# Sequence changes in a nanobody designed against a Castellaniella ferredoxin

The binder covers a surface of ferredoxin, from an unclassified Castellaniella, that is built largely of strands and loops and mixes aromatic side chains with positively charged ones. The binder itself is a 120-residue nanobody (VHH).

Target sequence: MYIILTSKPGVYSATIRIGGTPIETYQYLFYGRCKAVFSLVRIDADIKIDIVEDTPPHIRNVVSSKFLDHFDTLDEARAELNHLVHFGGLDAVLQRCEPSGAVA

Starting binder sequence: EVQLVESGGGLVQPGGSLRLSCAASGFAFSRYSMAWFRQAPGKEREFVAESISVGRIDYGASVVGRFTMSRDDSKNTVYLQMNSLRAEDTAVYYCAAEPLFSTGRLEPYWGQGTLVTVSS

A model of the two together, with the target as the first chain:
């Protein structure tokens, strides 16, 4: 099954320690600025996700993937990414970037 | 409800200065990224400046060094100080707000805009 991890540059970073395999990574560009980085991660069972805020004091939270939407297929996860960012037509772009491990 | 009200636009000569304000209400100011965009006649909307969090401000390449964004959390207001204005800075300037921690669509809130005209 698949989950979507979200990181927002300058705000927070989402990382996994074990139990997930990053498959695809995308940058969300809004008027040419990267507003989010999405990682499509394959999991066999729910995992723990570290959410670390980018500004001091760098608050760290641990979140279970059981509270995220799960997708049966990679195509379903890709469709959800397009839904999350699709508004206003041509002013939003998903751009695939470096494979697995590009989003920590 | 979220409201963004821009003010401070007007007519100014090249080389002049203006200060724009955007008064925000209806949300927890510290949980939002605040930004300035502009749109010149016949052109696509262009990024100007963004305050992602307290103490972090990014600028568009066309305005860096000339424009300064700031915020006053006690007044829920962001400012854009525009110096060394040029004719190409003529545009409607928009305030935008985006929640930092959202699980839904990433659609920003927009203000109505304030017109800046740089002309002799």
């Amino acid at each position: 099954m698949y989950i979507i991890l979200t990181s927002k540059p300058g705000v927070y970073s989402a990382t996994i320690r074990i139990g997930g395999t990053p498959i695809e990574t995308y940058q969300y560009l809004f008027y040419g600025r990267c507003k989010a980085v999405f990682s499509l991660v394959r999991i066999d069972a729910d995992i723990k996700i570290d959410i670390v805020e980018d500004t001091p004091p760098h608050i760290r939270n641990v979140v279970s993937s059981k509270f995220l939407d799960h997708f049966d297929t990679l195509d379903e996860a890709r469709a959800e990414l397009n839904h999350l960012v699709h508004f206003g037509g041509l002013d939003a772009v998903l751009q695939r970037c470096e494979p697995s491990g590009a989003v920590a | 409800e979220v409201q963004l009200v821009e003010s401070g636009g007007g007519l100014v000569q090249p080389g002049g200065s203006l200060r724009l304000s955007c008064a925000a209400s209806g949300f927890a100011f510290s949980r939002y990224s605040m930004a300035w965009f502009r749109q010149a006649p016949g052109k696509e909307r262009e990024f100007v400046a963004e305050s992602i969090s307290v103490g972090r401000i990014d600028y568009g390449a066309s305005v860096v060094g000339r424009f300064t964004m700031s915020r006053d959390d006690s007044k829920n207001t962001v400012y854009l100080q525009m110096n060394s204005l040029r004719a190409e800075d003529t545009a409607v300037y928009y305030c935008a707000a985006e929640p930092l921690f959202s699980t839904g669509r990433l659609e920003p809130y927009w203000g109505q805009g304030t017109l800046v005209t740089v002309s002799s």

Residues are numbered sequentially along each chain, not by an antibody scheme. All structures and binding outcomes here are computed predictions, not laboratory measurements.

In the starting design, framework residues lie against target Phe30, Tyr31 and Arg33, and acidic residues of the CDR2 loop pair with target Arg33 and Lys35. The CDR3 loop spans the surface from target Lys8, Val11 and Tyr12 to Phe30 and Phe87. Each mutant is made from, and compared with, the best design so far.

## 1. E50S+S102E

Binder Glu50, in CDR2, forms salt bridges with target Arg33 and Lys35, while Ser102, in CDR3, grazes target Lys8. The mutant shows poorer predicted binding and is set aside. It cannot be placed reliably on the target. Lost charge pairing is a plausible cause, although the two changes are not separated.

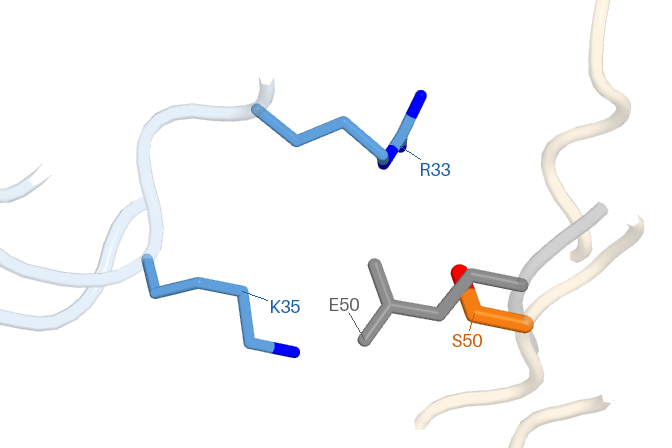
E50S is shown with the old side chain in gray, the new one in orange, and target Arg33 and Lys35 in blue. Each close-up shows one of several predicted models, with close polar atoms joined by dashes; some don't hold up in repeat predictions, and the text doesn't count them.

## 2. F101Y

Binder Phe101, in CDR3, rests against target Val11 and Tyr12. F101Y is expected to leave binding about as it is, and the starting design stays. Tyrosine keeps these contacts and also reaches target Glu53, suggesting that the shared ring does the work and the hydroxyl adds little here.

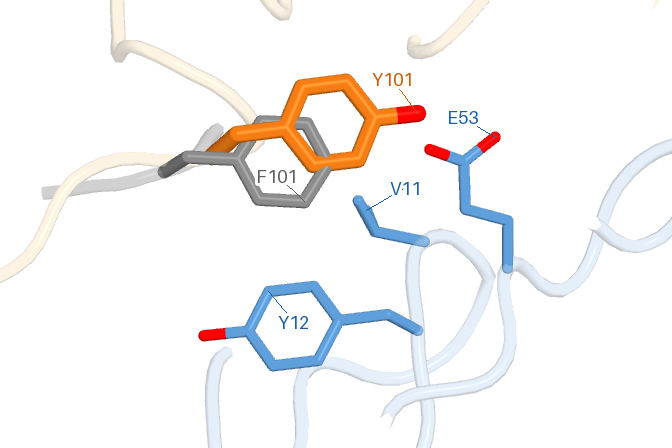
F101Y is shown with target Val11, Tyr12 and Glu53.

## 3. I57L

Binder Ile57, in CDR2, has no consistent partner on the target. The I57L mutant is predicted to bind about as well as the best design so far and is not adopted. Leucine also stays clear of the target, which probably explains why this conservative swap matters little.

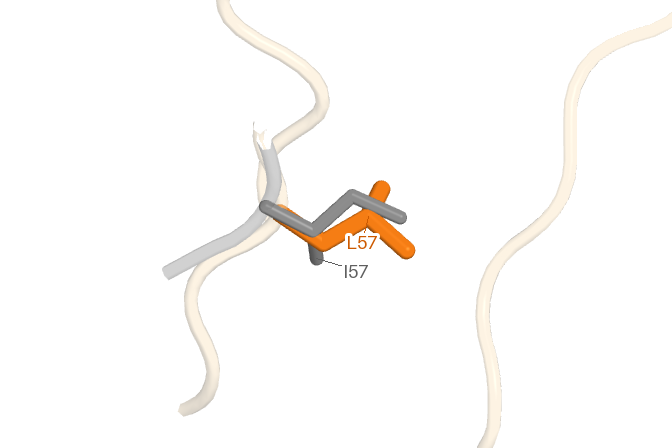
I57L is shown with no target residue near enough to draw.

## 4. R56N+G104K

Binder Arg56, in CDR2, brushes target Gly10, and Gly104, in CDR3, just reaches target Leu84. For R56N+G104K, the computed call is better, and both changes are carried forward. Binder Asn56 remains marginal, whereas Lys104 forms a salt bridge with target Asp69. This new charge pair is a plausible source of the gain, but neither change is tested alone.

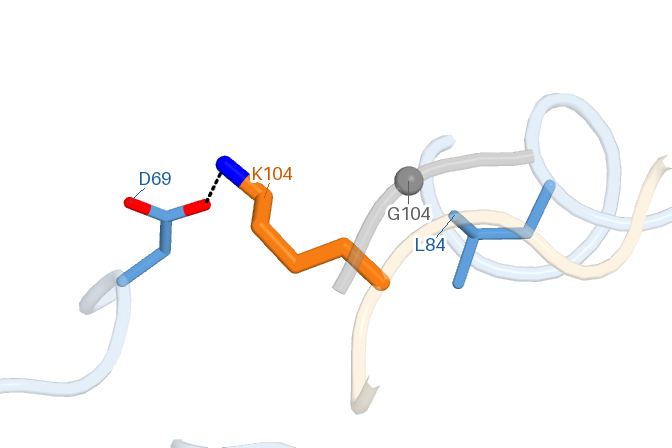
G104K is shown with target Asp69 and Leu84.

## 5. E107M

Binder Glu107, in CDR3, lies against target Phe87. E107M weakens predicted binding and is dropped. No dependable arrangement of the complex emerges, so contacts cannot explain the loss. Methionine might seem a natural partner for an aromatic ring, but greater hydrophobicity is apparently not enough here.

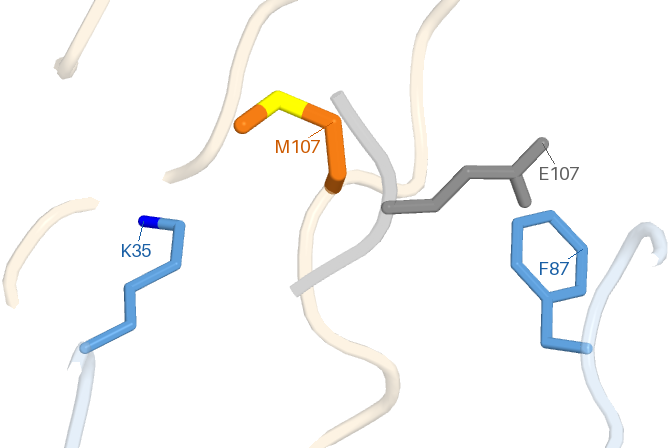
E107M is shown with target Lys35 and Phe87.

## 6. E50P

Binder Glu50 pairs with the positive charges of target Arg33 and Lys35. E50P is expected to weaken the complex greatly and is discarded. The mutant's position on the target is uncertain. Like the earlier serine, proline removes the negative charge. It also lacks a backbone amide hydrogen and may distort the strand at the start of CDR2.

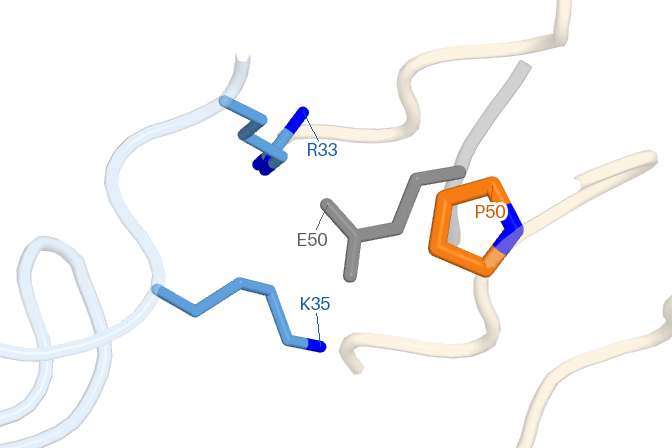
E50P is shown with target Arg33 and Lys35.

## 7. L100Y

Binder Leu100, in CDR3, makes a backbone hydrogen bond to target Lys8 and leans on target Val11. The L100Y mutant shows essentially unchanged predicted binding and is not kept. Tyrosine preserves both interactions. Elsewhere, binder Ile52 gains contact with target Gly10 while binder Phe101 loses target Val11, shifts that may offset each other.

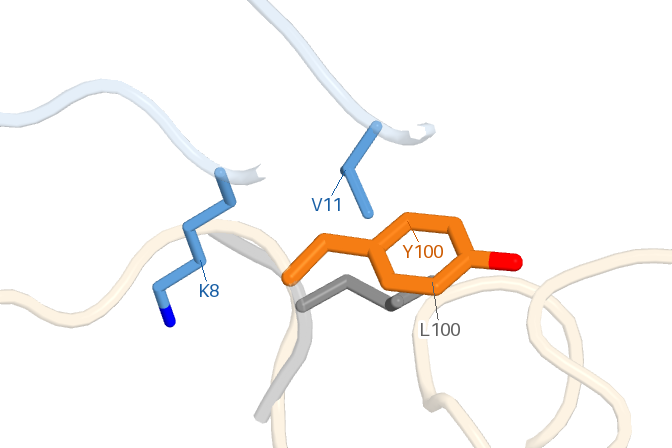
L100Y is shown with target Lys8 and Val11.

## 8. L100K

The same Leu100, beside target Lys8 and Val11, now becomes lysine. L100K is expected to improve binding and joins the best design so far. The backbone bond and the Val11 contact persist, and binder Ile52 again meets target Gly10. Tyrosine does this too, so these contacts alone do not explain the gain. Lysine may help through its charge, or by leaving binder Phe101 undisturbed.

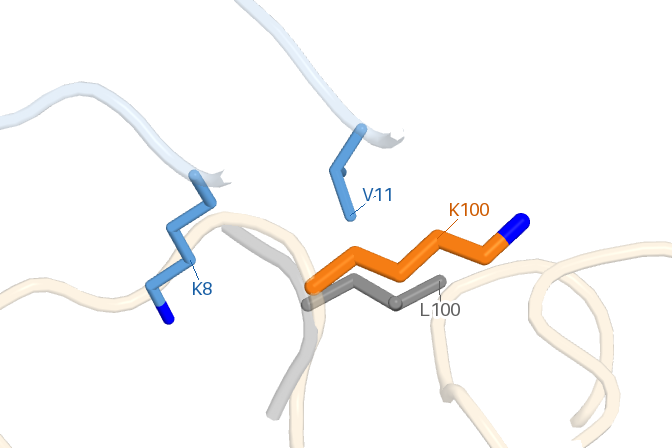
L100K is shown with target Lys8 and Val11.

## 9. P108S

Binder Pro108, late in CDR3, sits against target Phe30. The P108S mutant is predicted to bind far less tightly than the best design so far and is set aside. Its contacts cannot be assigned with confidence. Proline offers a nonpolar ring to the aromatic side chain and restrains the backbone, and small, polar serine probably fills neither role.

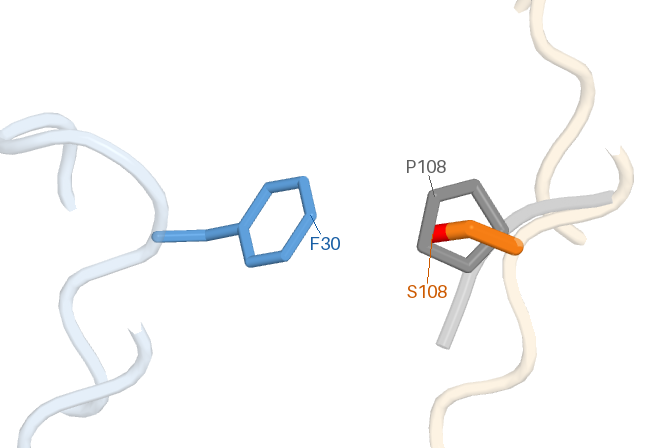
P108S is shown with target Phe30, with the mutant superimposed on the earlier design's pose.

## 10. K100I+F101S

Binder Lys100 contacts target Lys8 and Val11, and binder Phe101 now touches target Val11, Tyr12 and Glu53. For K100I+F101S, the computed call is far worse, and neither change is kept. No reliable binding geometry is found. Removal of the aromatic ring is a likely cause, although a branched isoleucine in place of the favorable lysine may contribute.

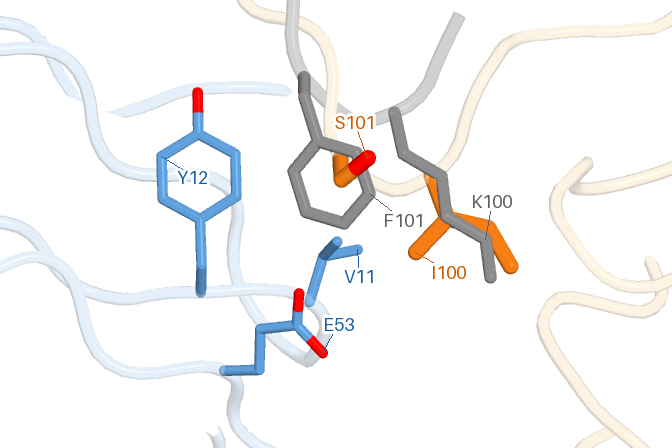
K100I+F101S is shown with target Val11, Tyr12 and Glu53.

## 11. E107P

In the best design so far, binder Glu107 lies against target Phe87 and Leu90. E107P sharply weakens predicted binding and is discarded. The complex is too uncertain to inspect. Since methionine also loses ground, glutamate's charge or polarity may matter, and a proline directly before binder Pro108 may additionally strain the loop.

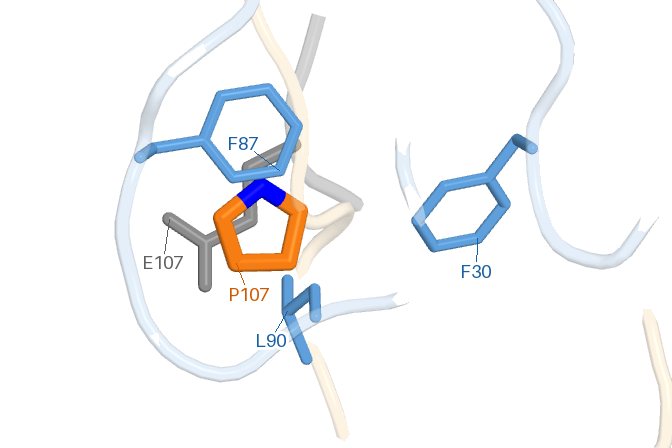
E107P is shown with target Phe30, Phe87 and Leu90, with the mutant superimposed on the earlier design's pose.

## 12. N56L+F101L

Binder Asn56 only skims target Gly10 and Thr55, whereas binder Phe101 rests on target Val11, Tyr12 and Glu53. The mutant shows much poorer predicted binding and is dropped. It has no well-defined placement on the target. Leucine is hydrophobic, so the result hints that position 101 needs a broad, flat ring, but an effect of N56L cannot be excluded.

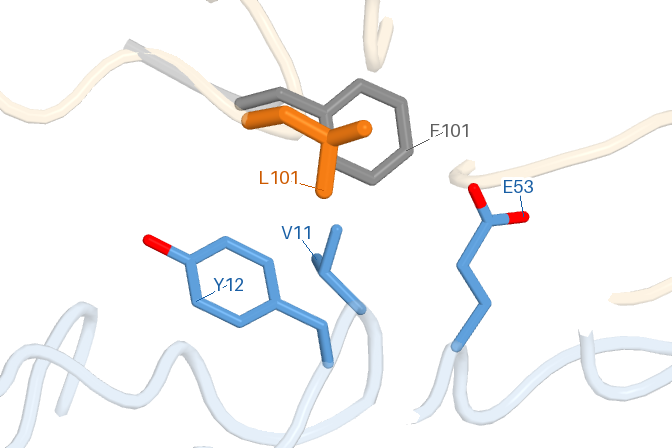
F101L is shown with target Val11, Tyr12 and Glu53.

## 13. S53T+F101Y

Binder Ser53, in CDR2, makes glancing contact with target Thr55, and binder Phe101 meets target Val11, Tyr12 and Glu53. S53T+F101Y is expected to leave binding roughly as it is and is not adopted. Binder Thr53 stays peripheral, while Tyr101 keeps target Val11 and Tyr12 but not Glu53. Retaining the ring again seems sufficient.

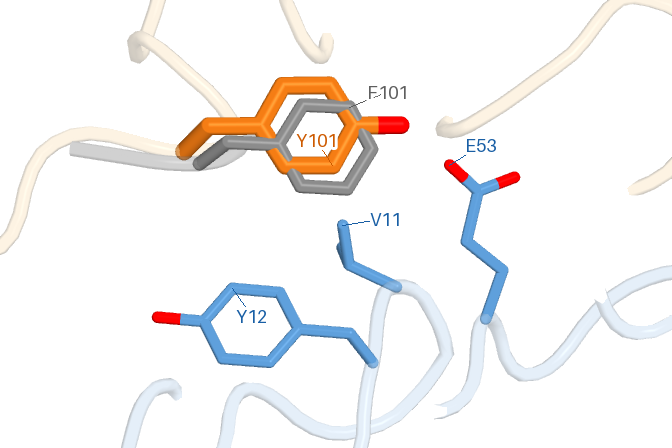
F101Y is shown with target Val11, Tyr12 and Glu53.

## 14. E98N+P108K

In CDR3, binder Glu98 forms a salt bridge with target Lys35, and binder Pro108 abuts target Phe30. The mutant is predicted to bind far less tightly than the best design so far and is discarded. Its new contacts are unresolved. Losing an acid and adding a lysine probably suits this basic patch poorly, though P108S suggests that losing the proline could be enough.

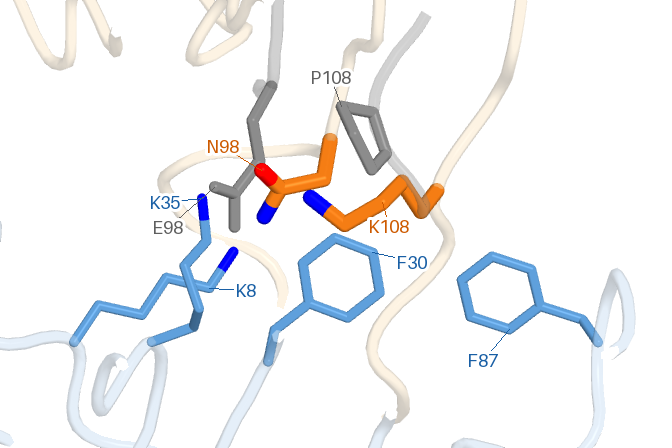
E98N+P108K is shown with target Lys8, Phe30, Lys35 and Phe87.

## 15. P99S+F101Y

Binder Pro99, in CDR3, makes a backbone hydrogen bond to target Lys8, and binder Phe101 touches target Val11, Tyr12 and Glu53. For P99S+F101Y, the computed call is better, and both changes are carried forward.

Ser99 keeps the backbone bond, and Tyr101 keeps target Val11 and Tyr12. Binder Glu44 no longer lies near the like charge of target Asp91, while binder Ile52 and Leu106 lose contact with target Val11 and Val85, respectively. A more flexible loop or reduced repulsion could underlie the gain. The earlier neutral results with F101Y point toward P99S or the combination, but P99S is not tested alone.

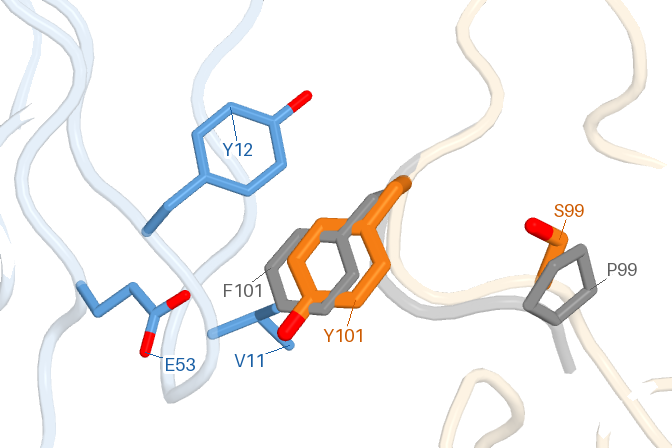
P99S+F101Y is shown with target Val11, Tyr12 and Glu53.

## 16. S102D+T103P

In CDR3, binder Ser102 now makes a backbone hydrogen bond to target Lys8, and binder Thr103 rests on target Thr6. S102D+T103P has no clear effect on predicted binding and is not kept. Both contacts survive, which may explain the tolerance. Binder Lys104 also gains contact with target Leu84, while framework Trp110 loses target Leu90.

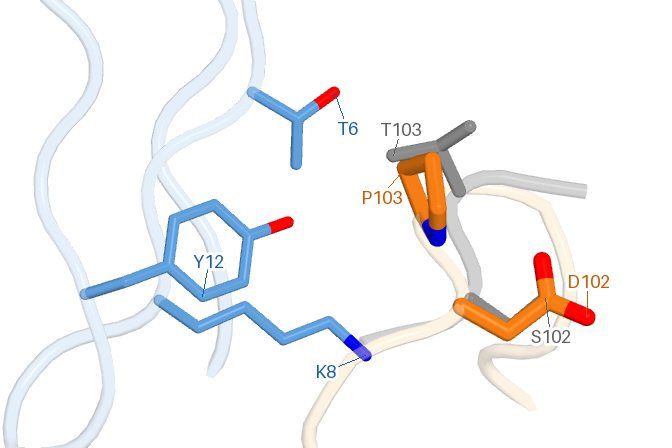
S102D+T103P is shown with target Thr6, Lys8 and Tyr12.

## 17. S53T+T103P

Binder Ser53 now has no persistent target contact, while binder Thr103 touches target Thr6. S53T+T103P is expected to weaken the complex and is set aside.

Thr53 stays off the target, and Pro103 retains the Thr6 contact. Binder Lys104 and Leu106 gain target Leu84 and Val85, respectively, but binder Trp110 loses target Leu90, and binder Lys100 loses its backbone bond to target Lys8. That bond survives in S102D+T103P, so its loss may account for the difference.

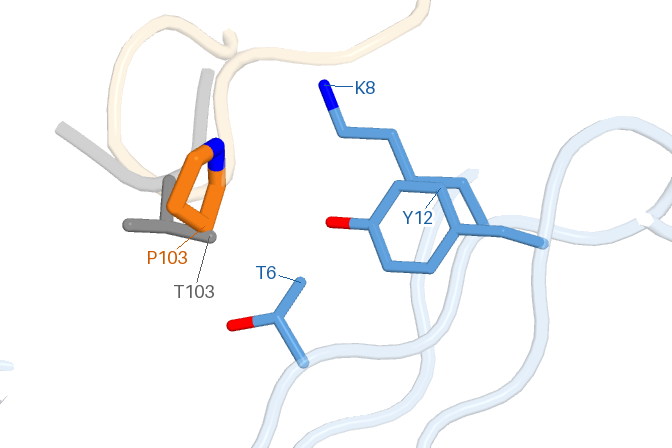
T103P is shown with target Thr6, Lys8 and Tyr12.

## 18. S53T+I57L

Neither Ser53 nor Ile57 of the binder's CDR2 engages the target consistently. The mutant shows about the same predicted binding, and the best design so far stands. The new side chains also remain out of contact, so these mild swaps probably leave the interface intact.

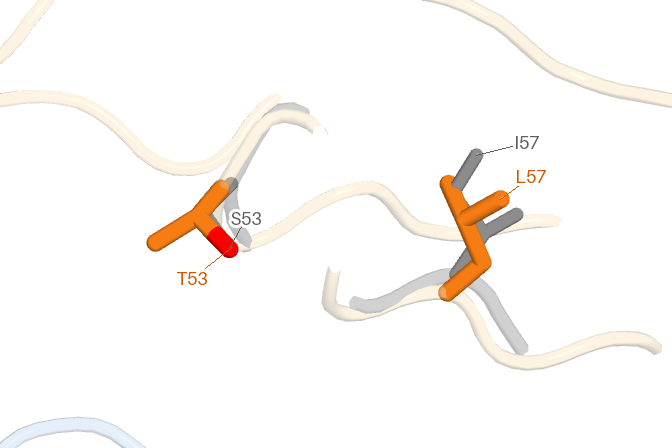
S53T+I57L is shown with no target residue near enough to draw.

## The resulting design and what the target favors

The best design overall is mutant 15, which carries R56N+P99S+L100K+F101Y+G104K. It is predicted to bind far better than the starting design, although its modelled interface is only moderately certain.

Final binder sequence: EVQLVESGGGLVQPGGSLRLSCAASGFAFSRYSMAWFRQAPGKEREFVAESISVGNIDYGASVVGRFTMSRDDSKNTVYLQMNSLRAEDTAVYYCAAESKYSTKRLEPYWGQGTLVTVSS

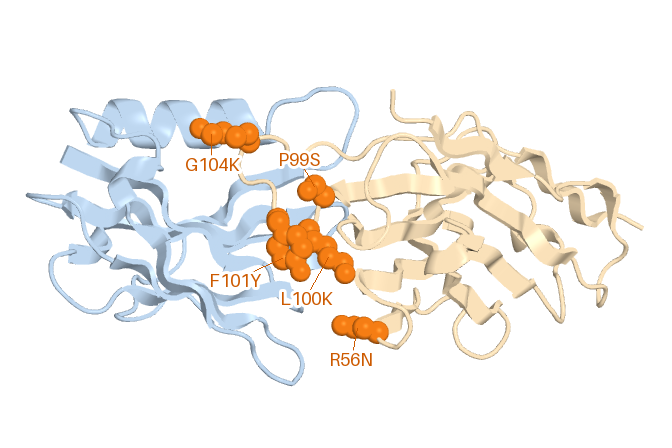
The whole final complex is shown with the target in pale blue, the binder in pale orange, and side chains that differ from the start as orange spheres.

The predictions favor a binder that complements the target's charges. Acidic residues at binder positions 50, 58 and 98 face the patch formed by target Arg33 and Lys35, although position 58 is never varied. Binder Lys104, introduced together with Asn56, pairs with target Asp69.

Along target Lys8, Val11 and Tyr12, the favored CDR3 makes backbone hydrogen bonds from positions 99, 100 and 102 and presents an aromatic ring at 101. Lysine fares better than leucine or tyrosine at 100, and serine at 99 is favored alongside Tyr101. Against target Phe30 and Phe87, the predictions favor keeping binder Pro108 and Glu107. Framework Phe37, Arg45, Phe47 and Trp110 and CDR3 Leu106 complete much of the contact surface but are untested.

The changes to avoid are those that accompany predicted losses: removing the acids at binder positions 50 or 98, giving up the ring at 101, or replacing Glu107 or Pro108. New prolines call for particular care, with large predicted losses at 50 and 107 and no gain in either mutant carrying one at 103.